Biochemist: The target is an ArsR family transcriptional regulator from the Bacillus cereus group: MFEDELEVTVSENDLAMLKKISNPIRMQIVIELSLVDEYSVSELMKILGVSRSTIAIALMDLRRLNIVASRPVLQRMYYRLISEKARRVVMALI

The starting binder is an antibody Fv: VH: QVQLVQSGAEMKKPGASVKVSCKASGYNFVLIVIHWVRQAPGQGLEWMGWINMYYNYTNYAQKFQDWVTMTRDTSINTAYMELRLRSDDTAVYYCARMVALYKSRPNDDWGQGTLVTVSS VL: DIQMTQSPSFLSASVGDRVTITCRASQGIRNYLAWYQQKPGKAPKLLIYATSNLERGVPSRFGGSGSGTEFTLTISSLQPEDFATYYCQQDDLESYTFGPGTKVEIK

This is the structural model for those sequences.
């Protein structure tokens, strides 16, 4: 079969990234962070209109795949997009 | 353009319920947050709560927690606010997409308002 | 619950006047404050978000300042179309509270 002989395809990390951002909450987080440098957790809650725990879980999933990074400022946690591949994927969709 | 179109004026008695609709158009329904705000005649604006149209998440102002219900019907892109009426609930009820710290886009999308009159 | 107050409740002014409206929060809300303009029979219109940022299309004669618990809206030279009621609104965390409003009328 032709696919058995392919040398280069989508990496496991890139496939995992695509799988994770296909969720509506995680997709919208990546879109918002592609348009603005940083948002706090509370800002993302307001933008998406979901609970704090929902945002926290989504951000944890994205952070484990190095799609976003966190930065503490005083008593707040800010997130920014650090995956250029994720940025390019969402920008192609919008 | 985003448009929010509300149902027409209603006259009710104390103890009845009212269900005001807010039809949204001009954007994807996914991840849209609709706020409800009321204004009694000659009075100020009073925030009632919001609903996420996609996930059906609600956040009610503490004052309204036990008497307002916000729902939606995604098949027709419509949010609803249902309130069990008291004699002092005469007001114009607005649905809105309100701006907070939204750096990526401005918004100023308000429905036209729905007058609900409560008379005994 | 965060309580919001505004002063004055009412003011009478002439075209060309400088107008200042004050908004106070019962606890710190950082810069999470908006200003709305409302004309009779109309829905509110956003003027300023995050204390000092003008919404698109809002004239530069409008300005906002403040932090923490005290905020101001300034109209540097009042125009005929500026006679309206002005509301502050805090949007810190999970609640949204409007001030009681300030009515600006022609003198």
């Amino acid at each position: 079969m032709f696919e058995d002989e392919l040398e280069v395809t989508v990496s496991e990390n890139d496939l995992a990234m695509l799988k994770k951002i296909s969720n509506p909450i995680r997709m919208q987080i990546v879109i918002e962070l592609s348009l603005v440098d940083e948002y706090s957790v509370s800002e993302l809650m307001k933008i998406l209109g979901v609970s704090r725990s929902t945002i926290a879980i989504a951000l944890m999933d994205l952070r484990r795949l190095n799609i976003v990074a966190s930065r503490p400022v005083l008593q707040r946690m800010y997130y920014r997009l650090i995956s250029e591949k994720a940025r390019r994927v969402v920008m192609a969709l919008i | 353009q985003v448009q929010l179109v509300q149902s027409g004026a209603e006259m009710k008695k104390p103890g009845a319920s009212v269900k005001v609709s807010c039809k949204a158009s001009g954007y994807n329904f996914v991840l849209i947050v609709i706020h409800w705000v009321r204004q009694a005649p000659g009075q100020g604006l009073e925030w009632m709560g919001w609903i996420n149209m996609y996930y059906n998440y609600t956040n009610y102002a503490q004052k309204f927690q036990d008497w307002v219900t916000m729902t939606r019907d995604t098949s027709i892109n419509t949010a609803y606010m249902e309130l069990r009426l008291r004699s002092d609930d005469t007001a114009v009820y607005y649905c809105a997409r309100m701006v907070a710290l939204y750096k990526s886009r401005p918004n100023d999308d308000w429905g036209q308002g729905t007058l609900v009159t409560v008379s005994s | 619950d965060i309580q919001m107050t505004q002063s004055p409740s009412f003011l009478s002014a002439s075209v060309g006047d400088r107008v200042t409206i004050t908004c106070r929060a019962s606890q710190g809300i950082r810069n999470y404050l908006a200003w709305y303009q409302q004309k009779p029979g109309k829905a509110p219109k956003l003027l300023i978000y995050a204390t000092s940022n003008l919404e698109r299309g809002v004239p530069s004669r409008f300005g906002g300042s403040g932090s923490g618990t005290e905020f101001t809206l300034t109209i540097s030279s009042l125009q005929p179309e500026d006679f309206a009621t002005y509301y502050c609104q805090q949007d810190d965390l999970e609640s949204y509270t409007f001030g009681p409003g300030t009515k600006v009328e022609i003198k």

How does it sit?

Structural biologist: Every structure and binding outcome here is a prediction, and nothing is measured. Numbering runs sequentially along each chain; HC and LC mark the antibody's heavy and light chains, and unmarked residues are the target's.

HC Leu31 rests against helical Gln28. In CDR-H2, HC Tyr54, HC Tyr55, HC Trp50 and HC Tyr57 cover Pro24, Ile25, Gly49 and Val50, while HC Asn52 hydrogen-bonds to the backbone of Leu48 and Gly49. In CDR-H3, HC Tyr102 lies against Ile47 and HC Arg105 pairs with Glu32. The light chain reaches Met45, Lys46 and Arg76.

Biochemist: What does the first step, HC Leu31→Arg/Asn52→His/Ser104→Thr, do?

Structural biologist: Computed binding goes down, and no reliable pose emerges. The mutations replace the leucine against Gln28, the backbone-binding asparagine and a serine grazing Leu35 and Val36. Histidine may fit the asparagine's site poorly, but the effects can't be separated.

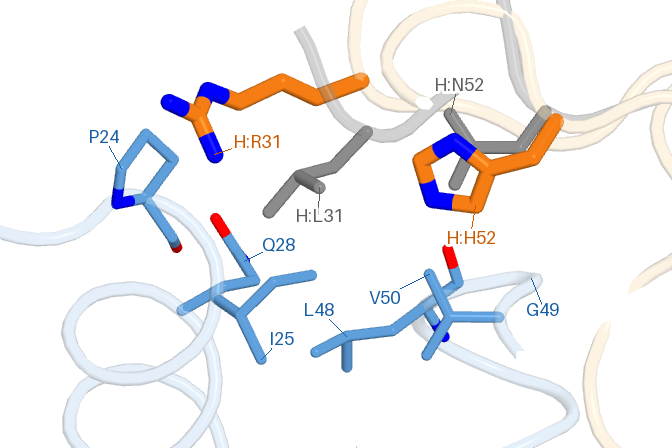
HC Leu31→Arg/Asn52→His overlaid on the earlier pose near Gln28, Leu48 and Gly49, with old side chains gray, new ones orange and target residues blue. The close-ups each come from a single predicted structure, whose polar contacts are dashed; some don't hold up in repeat predictions, and the text doesn't count them.

Biochemist: And LC Asp91→Tyr/Leu93→Asp, in CDR-L3?

Structural biologist: That is expected to hurt, and the placement becomes uncertain. LC Asp91 hydrogen-bonds to Lys46 through its backbone, and LC Leu93 only brushes Lys46 and Arg52. A bulky ring might disturb that loop geometry.

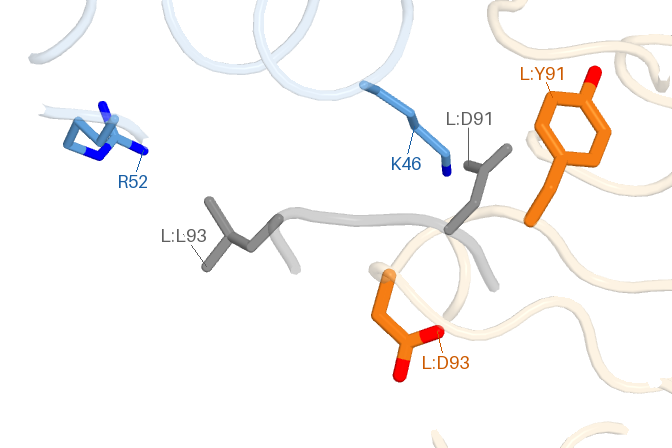
LC Asp91→Tyr/Leu93→Asp beside Lys46 and Arg52.

Biochemist: What about LC Asp92→Phe, between those positions?

Structural biologist: It comes out far ahead in the prediction and becomes the working design. The aspartate hardly reaches Lys46, and the phenylalanine only skims Lys46 and Arg76. LC Tyr32 moves its hydrogen bond from Arg76 to Glu43, and HC Arg105 loses its salt bridge. Direct contacts don't explain the gain; perhaps the interface settles differently.

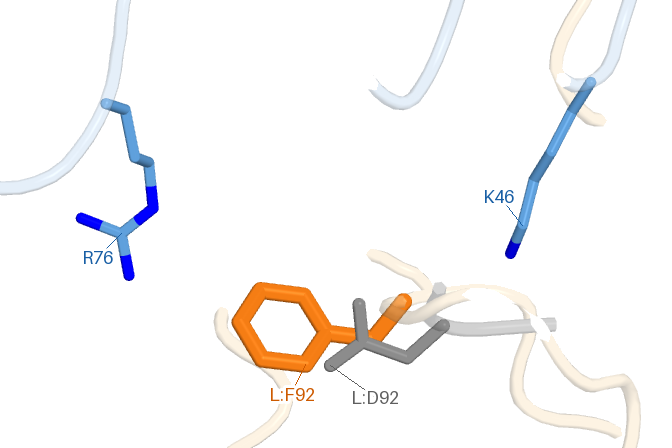
LC Asp92→Phe near Lys46 and Arg76.

Biochemist: How does HC Tyr102→Lys fare?

Structural biologist: It is computed to be strongly unfavorable, with no dependable pose. In the working design, this tyrosine both leans on Ile47 and hydrogen-bonds to its backbone. A flexible, charged chain probably can't do both jobs.

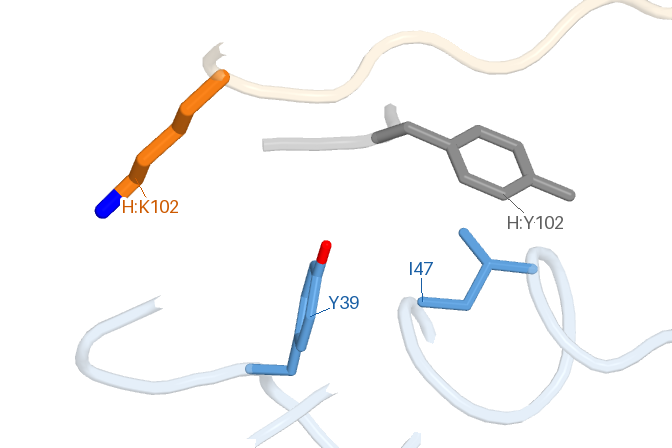
HC Tyr102→Lys overlaid on the earlier pose near Tyr39 and Ile47.

Biochemist: Suppose it comes with others, as HC Asn52→Gly/Leu101→Pro/Tyr102→Lys?

Structural biologist: The set comes out behind in the prediction. The lysine leaves Ile47 for a salt bridge with Glu43 and a hydrogen bond to the Glu38 backbone. Glycine gives up the bonds to Leu48 and Gly49, and proline loses the leucine's contact with Lys46. The new polar contacts apparently don't cover those losses.

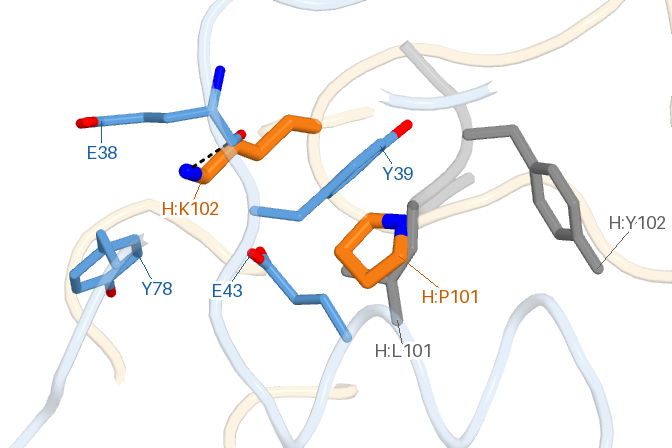
HC Leu101→Pro/Tyr102→Lys near Glu38, Tyr39 and Glu43, with the old binder overlaid on the new pose.

Biochemist: What happens with HC Ala100→Asn?

Structural biologist: Computed binding goes down, though neither residue makes lasting contact with the target. HC Leu101 gains contacts, but HC Tyr102 loses its bond to Ile47, suggesting an indirect effect on the shape of CDR-H3.

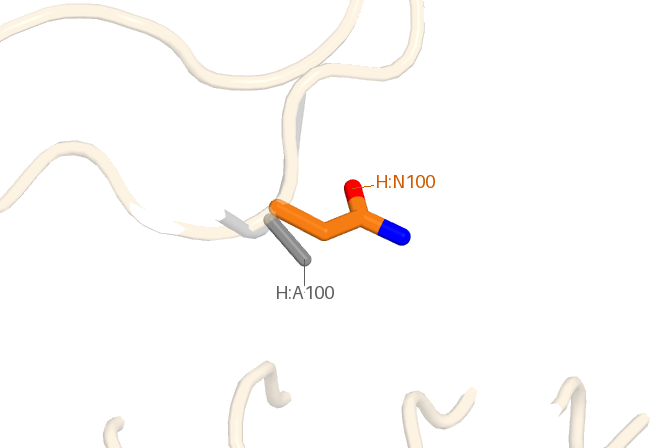
HC Ala100→Asn, with no target residue close enough to show.

Biochemist: Take HC Leu31→Asp/Tyr102→Gly with LC Tyr96→Phe.

Structural biologist: That is expected to hurt badly, and no convincing pose remains. It puts a charge where leucine meets Gln28 and Leu48, removes the ring against Ile47, and trims a hydroxyl from a residue grazing Lys46. Lost nonpolar packing is a plausible cause.

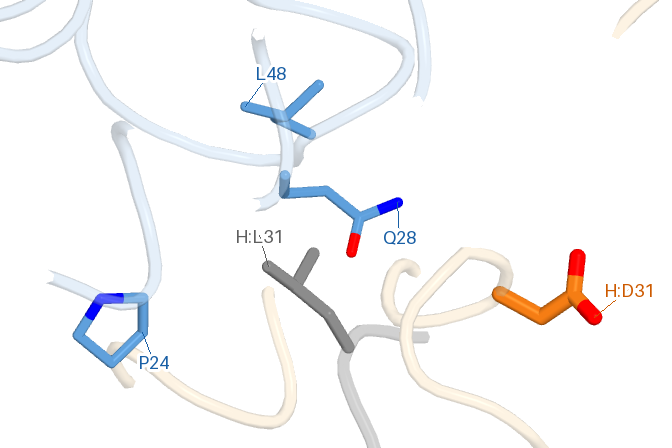
HC Leu31→Asp overlaid on the earlier pose near Pro24, Gln28 and Leu48.

Biochemist: And HC Leu31→Ile/Leu101→Asp with LC Leu93→Tyr?

Structural biologist: The prediction puts it far behind, without a trustworthy placement. HC Leu31 lies against Gln28 and Leu48, while HC Leu101 and the LC Leu93 backbone hold Lys46. Aspartate might suit lysine's charge but would offer little surface to its hydrocarbon stem. No single mutation can be blamed.

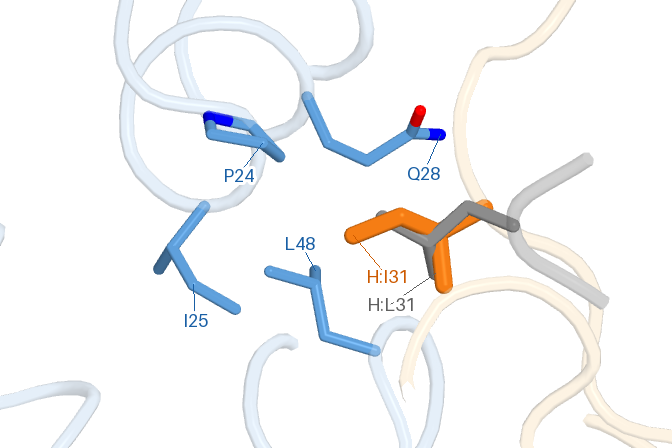
HC Leu31→Ile near Ile25, Gln28 and Leu48.

Biochemist: What of HC Tyr55→Phe with LC Ser95→Thr?

Structural biologist: Computed binding goes down sharply. Phenylalanine keeps Pro24 and Ile25 and adds Val50, and neither residue at LC 95 steadily touches the target, so local contacts don't explain it. Farther away, HC Tyr102 loses its Ile47 bond and HC Lys103 its links to Tyr39 and Glu43 (a hydrogen bond and a salt bridge), which may matter more.

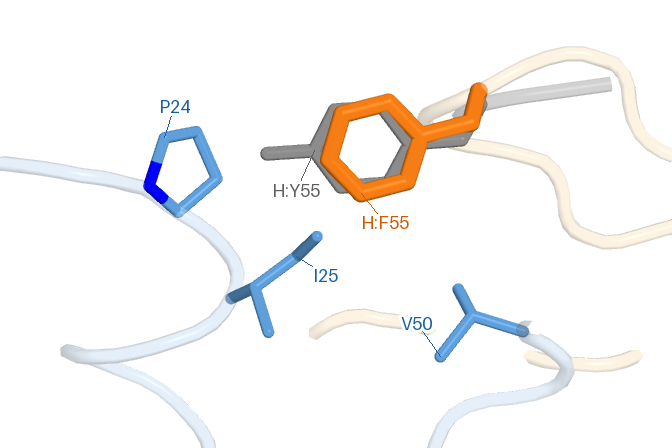
HC Tyr55→Phe beside Pro24, Ile25 and Val50.

Biochemist: How about HC Leu31→Phe with LC Leu93→Ser/Glu94→Asp?

Structural biologist: This is computed to be favorable, and all three enter the working design. The ring keeps Gln28 and Leu48 and extends to Pro24 and Ile25, a largely nonpolar patch that should suit it. Serine preserves the backbone bond to Lys46. Aspartate stays against Met45, adding a hydrogen bond to Ser42 and a salt bridge with Arg52. Either chain could supply the gain.

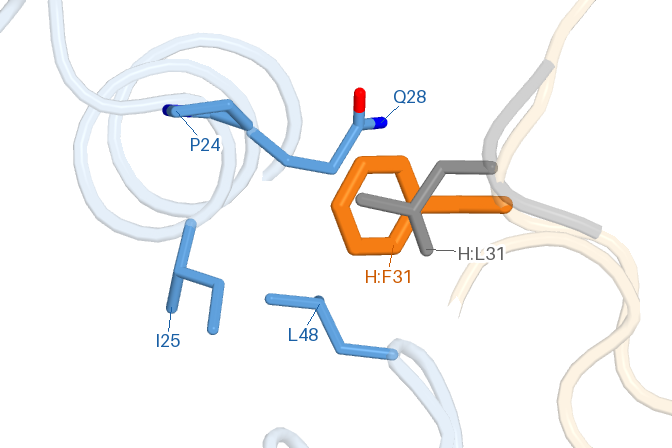
HC Leu31→Phe among Pro24, Ile25, Gln28 and Leu48.

Biochemist: What does HC Trp50→Thr/Asn52→Asp with LC Ser95→Trp give?

Structural biologist: A strongly unfavorable prediction, with the pose unresolved. Threonine is much smaller than the ring covering Gly49 and Val50, and aspartate can't donate hydrogen bonds to backbone carbonyls as asparagine can. Tryptophan also adds bulk where serine just brushes Lys46. Any of these could contribute.

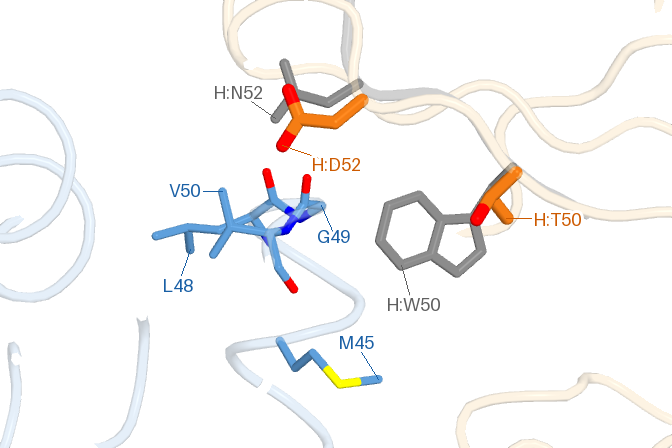
HC Trp50→Thr/Asn52→Asp overlaid on the earlier pose near Leu48, Gly49 and Val50.

Biochemist: And LC Asn31→Ser/Asp94→Tyr?

Structural biologist: Computed binding goes up, so both join the working design. Tyrosine gives up Ser42 and Arg52 but lies along Met45 and Lys46 and hydrogen-bonds to the Val50 backbone. LC 31 has no lasting contact either way. Meanwhile HC Asn28, HC Phe29 and HC Val30 gain Ile94, Ile31 and Pro24, respectively, so the benefit may partly reflect a shifted fit.

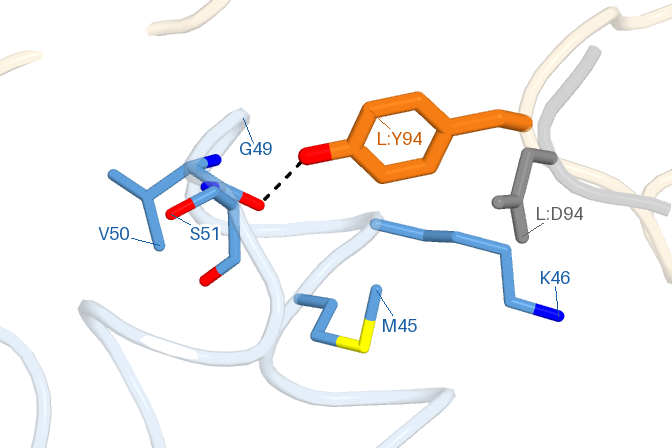
LC Asp94→Tyr near Met45, Lys46 and Val50, with the old binder overlaid on the new pose.

Biochemist: What follows from HC Phe29→Ser/Tyr102→Lys/Lys103→Arg?

Structural biologist: It comes out far behind in the prediction. Serine abandons Gln28 and Ile31, and neighboring CDR-H1 contacts go too. The new lysine touches Ile47 and pairs with Glu32 but lacks the backbone bond. Arginine retains Glu38, Tyr39 and Glu43 while losing Val36. Again, an added salt bridge seems inadequate compensation.

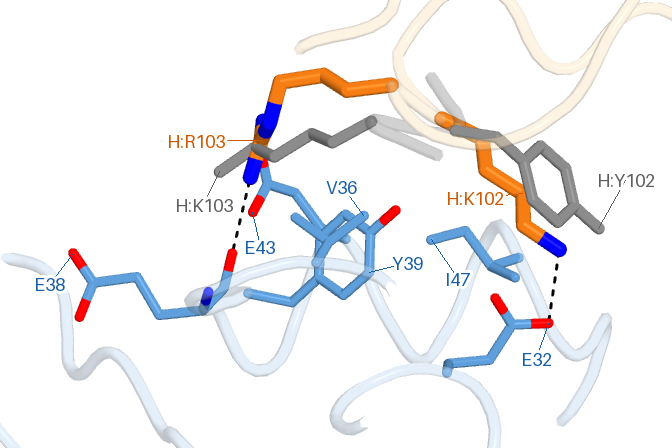
HC Tyr102→Lys/Lys103→Arg near Glu32, Glu38, Glu43 and Ile47.

Biochemist: And HC Tyr102→Lys alone, in this working design?

Structural biologist: It is expected to hurt greatly here too, leaving no credible pose. With nothing else changed, that supports the importance of the tyrosine's hold on Ile47.

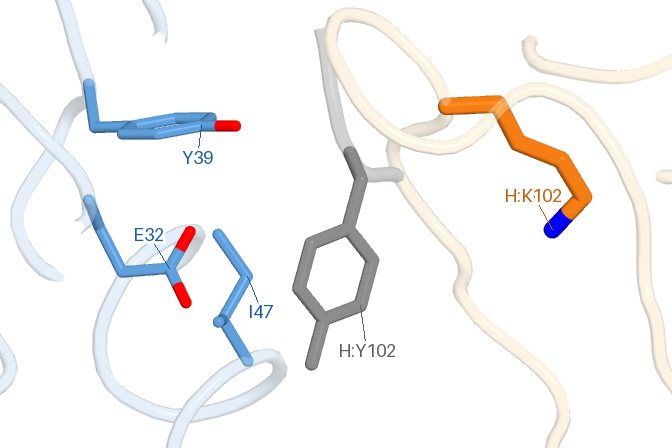
HC Tyr102→Lys near Glu32, Tyr39 and Ile47.

Biochemist: What about HC Tyr55→Asn/Ala100→Asn/Tyr102→Lys?

Structural biologist: Computed binding goes down steeply, and the placement is unclear. The rings against Pro24, Ile25 and Ile47 give way to polar side chains, while HC Ala100 has no steady contact to lose. The lysine alone could account for this.

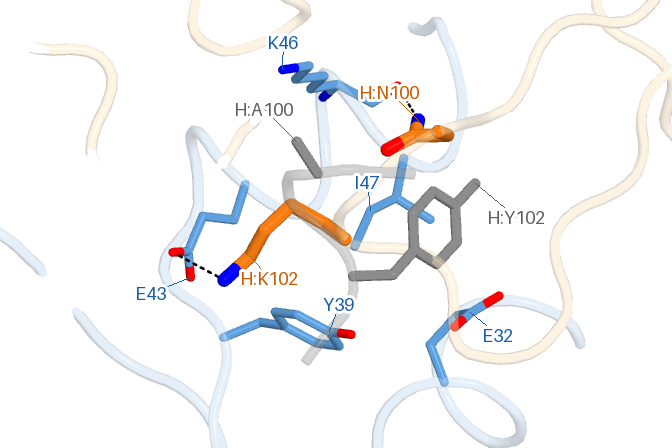
HC Ala100→Asn/Tyr102→Lys near Glu43, Lys46 and Ile47.

Biochemist: And HC Tyr102→Lys with LC Tyr94→Asp?

Structural biologist: The pair is computed to be unfavorable. Lysine pairs with Glu32 and aspartate with Arg52, and they still touch Ile47 and Met45. However, both tyrosines' bonds to the target backbone disappear, along with several CDR-H1 contacts. The drop is milder than with the lysine alone, perhaps because the Arg52 bridge helps preserve a pose.

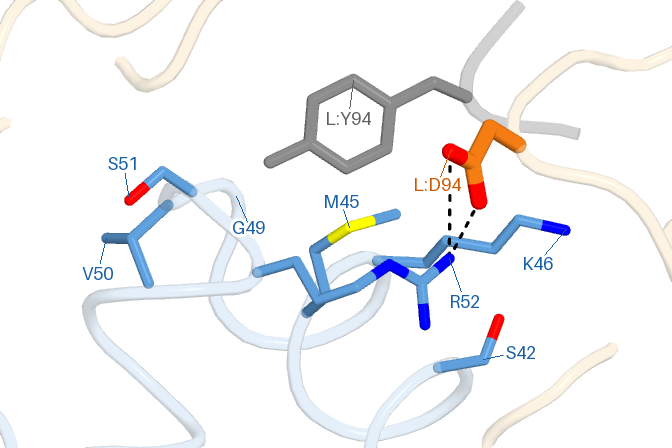
LC Tyr94→Asp near Met45, Val50 and Arg52.

Biochemist: How does HC Tyr57→Leu do?

Structural biologist: It falls far behind in the prediction. Leucine still touches Val50, but the CDR-H1 contacts with Ile94, Ile31 and Pro24 vanish. The broader tyrosine may help set the antibody's angle, though the local contact doesn't show why.

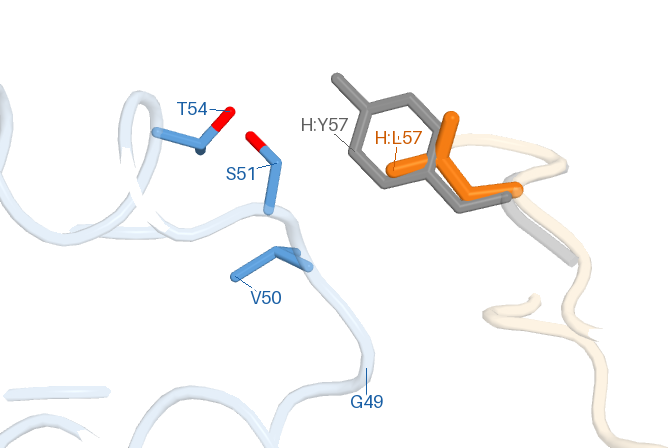
HC Tyr57→Leu near Gly49, Val50 and Ser51.

Biochemist: And HC Val99→Lys/Tyr102→Lys with LC Asp91→Glu?

Structural biologist: That is expected to hurt severely, and no reliable pose forms. HC Val99 has no steady contact, and LC Asp91 binds Lys46 through its backbone. Their effects can't be distinguished from losing the tyrosine at Ile47.

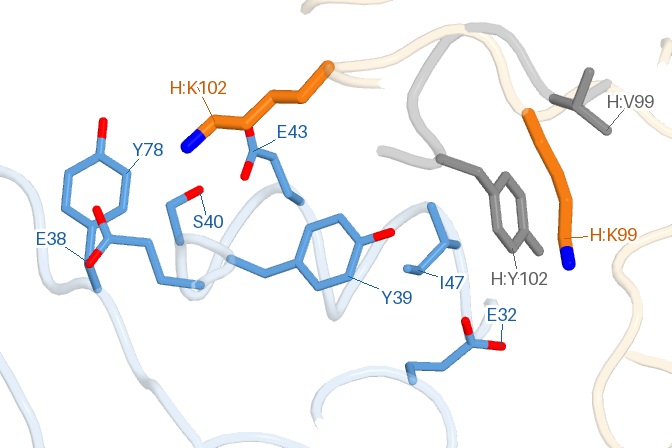
HC Val99→Lys/Tyr102→Lys overlaid on the earlier pose near Glu32, Glu43 and Ile47.

Biochemist: Which design is best overall?

Structural biologist: The one carrying HC Leu31→Phe and LC Asn31→Ser/Asp92→Phe/Leu93→Ser/Glu94→Tyr. It has a confidently modelled interface and comes out far ahead of the start in the prediction: VH: QVQLVQSGAEMKKPGASVKVSCKASGYNFVFIVIHWVRQAPGQGLEWMGWINMYYNYTNYAQKFQDWVTMTRDTSINTAYMELRLRSDDTAVYYCARMVALYKSRPNDDWGQGTLVTVSS VL: DIQMTQSPSFLSASVGDRVTITCRASQGIRSYLAWYQQKPGKAPKLLIYATSNLERGVPSRFGGSGSGTEFTLTISSLQPEDFATYYCQQDFSYSYTFGPGTKVEIK

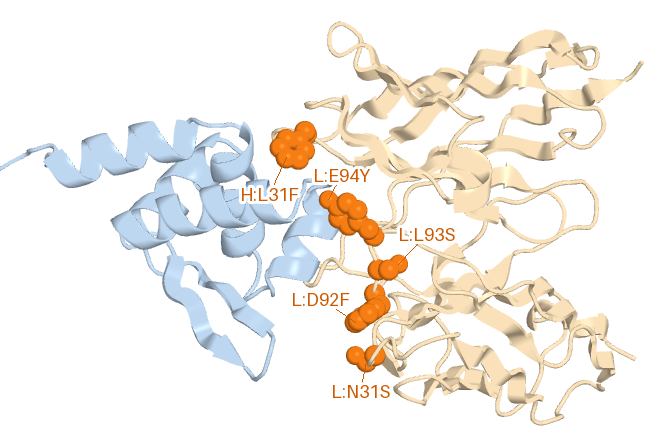
The final complex, with the target pale blue, the binder pale orange and side chains that differ from the start as orange spheres.

Biochemist: So what does this target want from a binder?

Structural biologist: The predictions favor aromatic cover combined with hydrogen bonds to the target's backbone. Single mutations give the firmest evidence: tyrosine at HC 102 against Ile47, tyrosine at HC 57 against Val50, phenylalanine at LC 92 near Lys46, and alanine over asparagine at HC 100.

Combined mutations suggest phenylalanine at HC 31 for Ile25, Gln28 and Leu48, and tyrosine at LC 94 for Met45, Lys46 and the Val50 backbone. The favored design also keeps HC Phe29 against Ile31, HC Tyr55 over Pro24 and Ile25, HC Trp50 and HC Asn52 at Gly49, and HC Lys103 paired with Glu43.

The predictions argue against shrinking those rings or trading them for charges, even when a salt bridge forms. Positions with little direct contact also call for care, since changes there can rearrange the interface.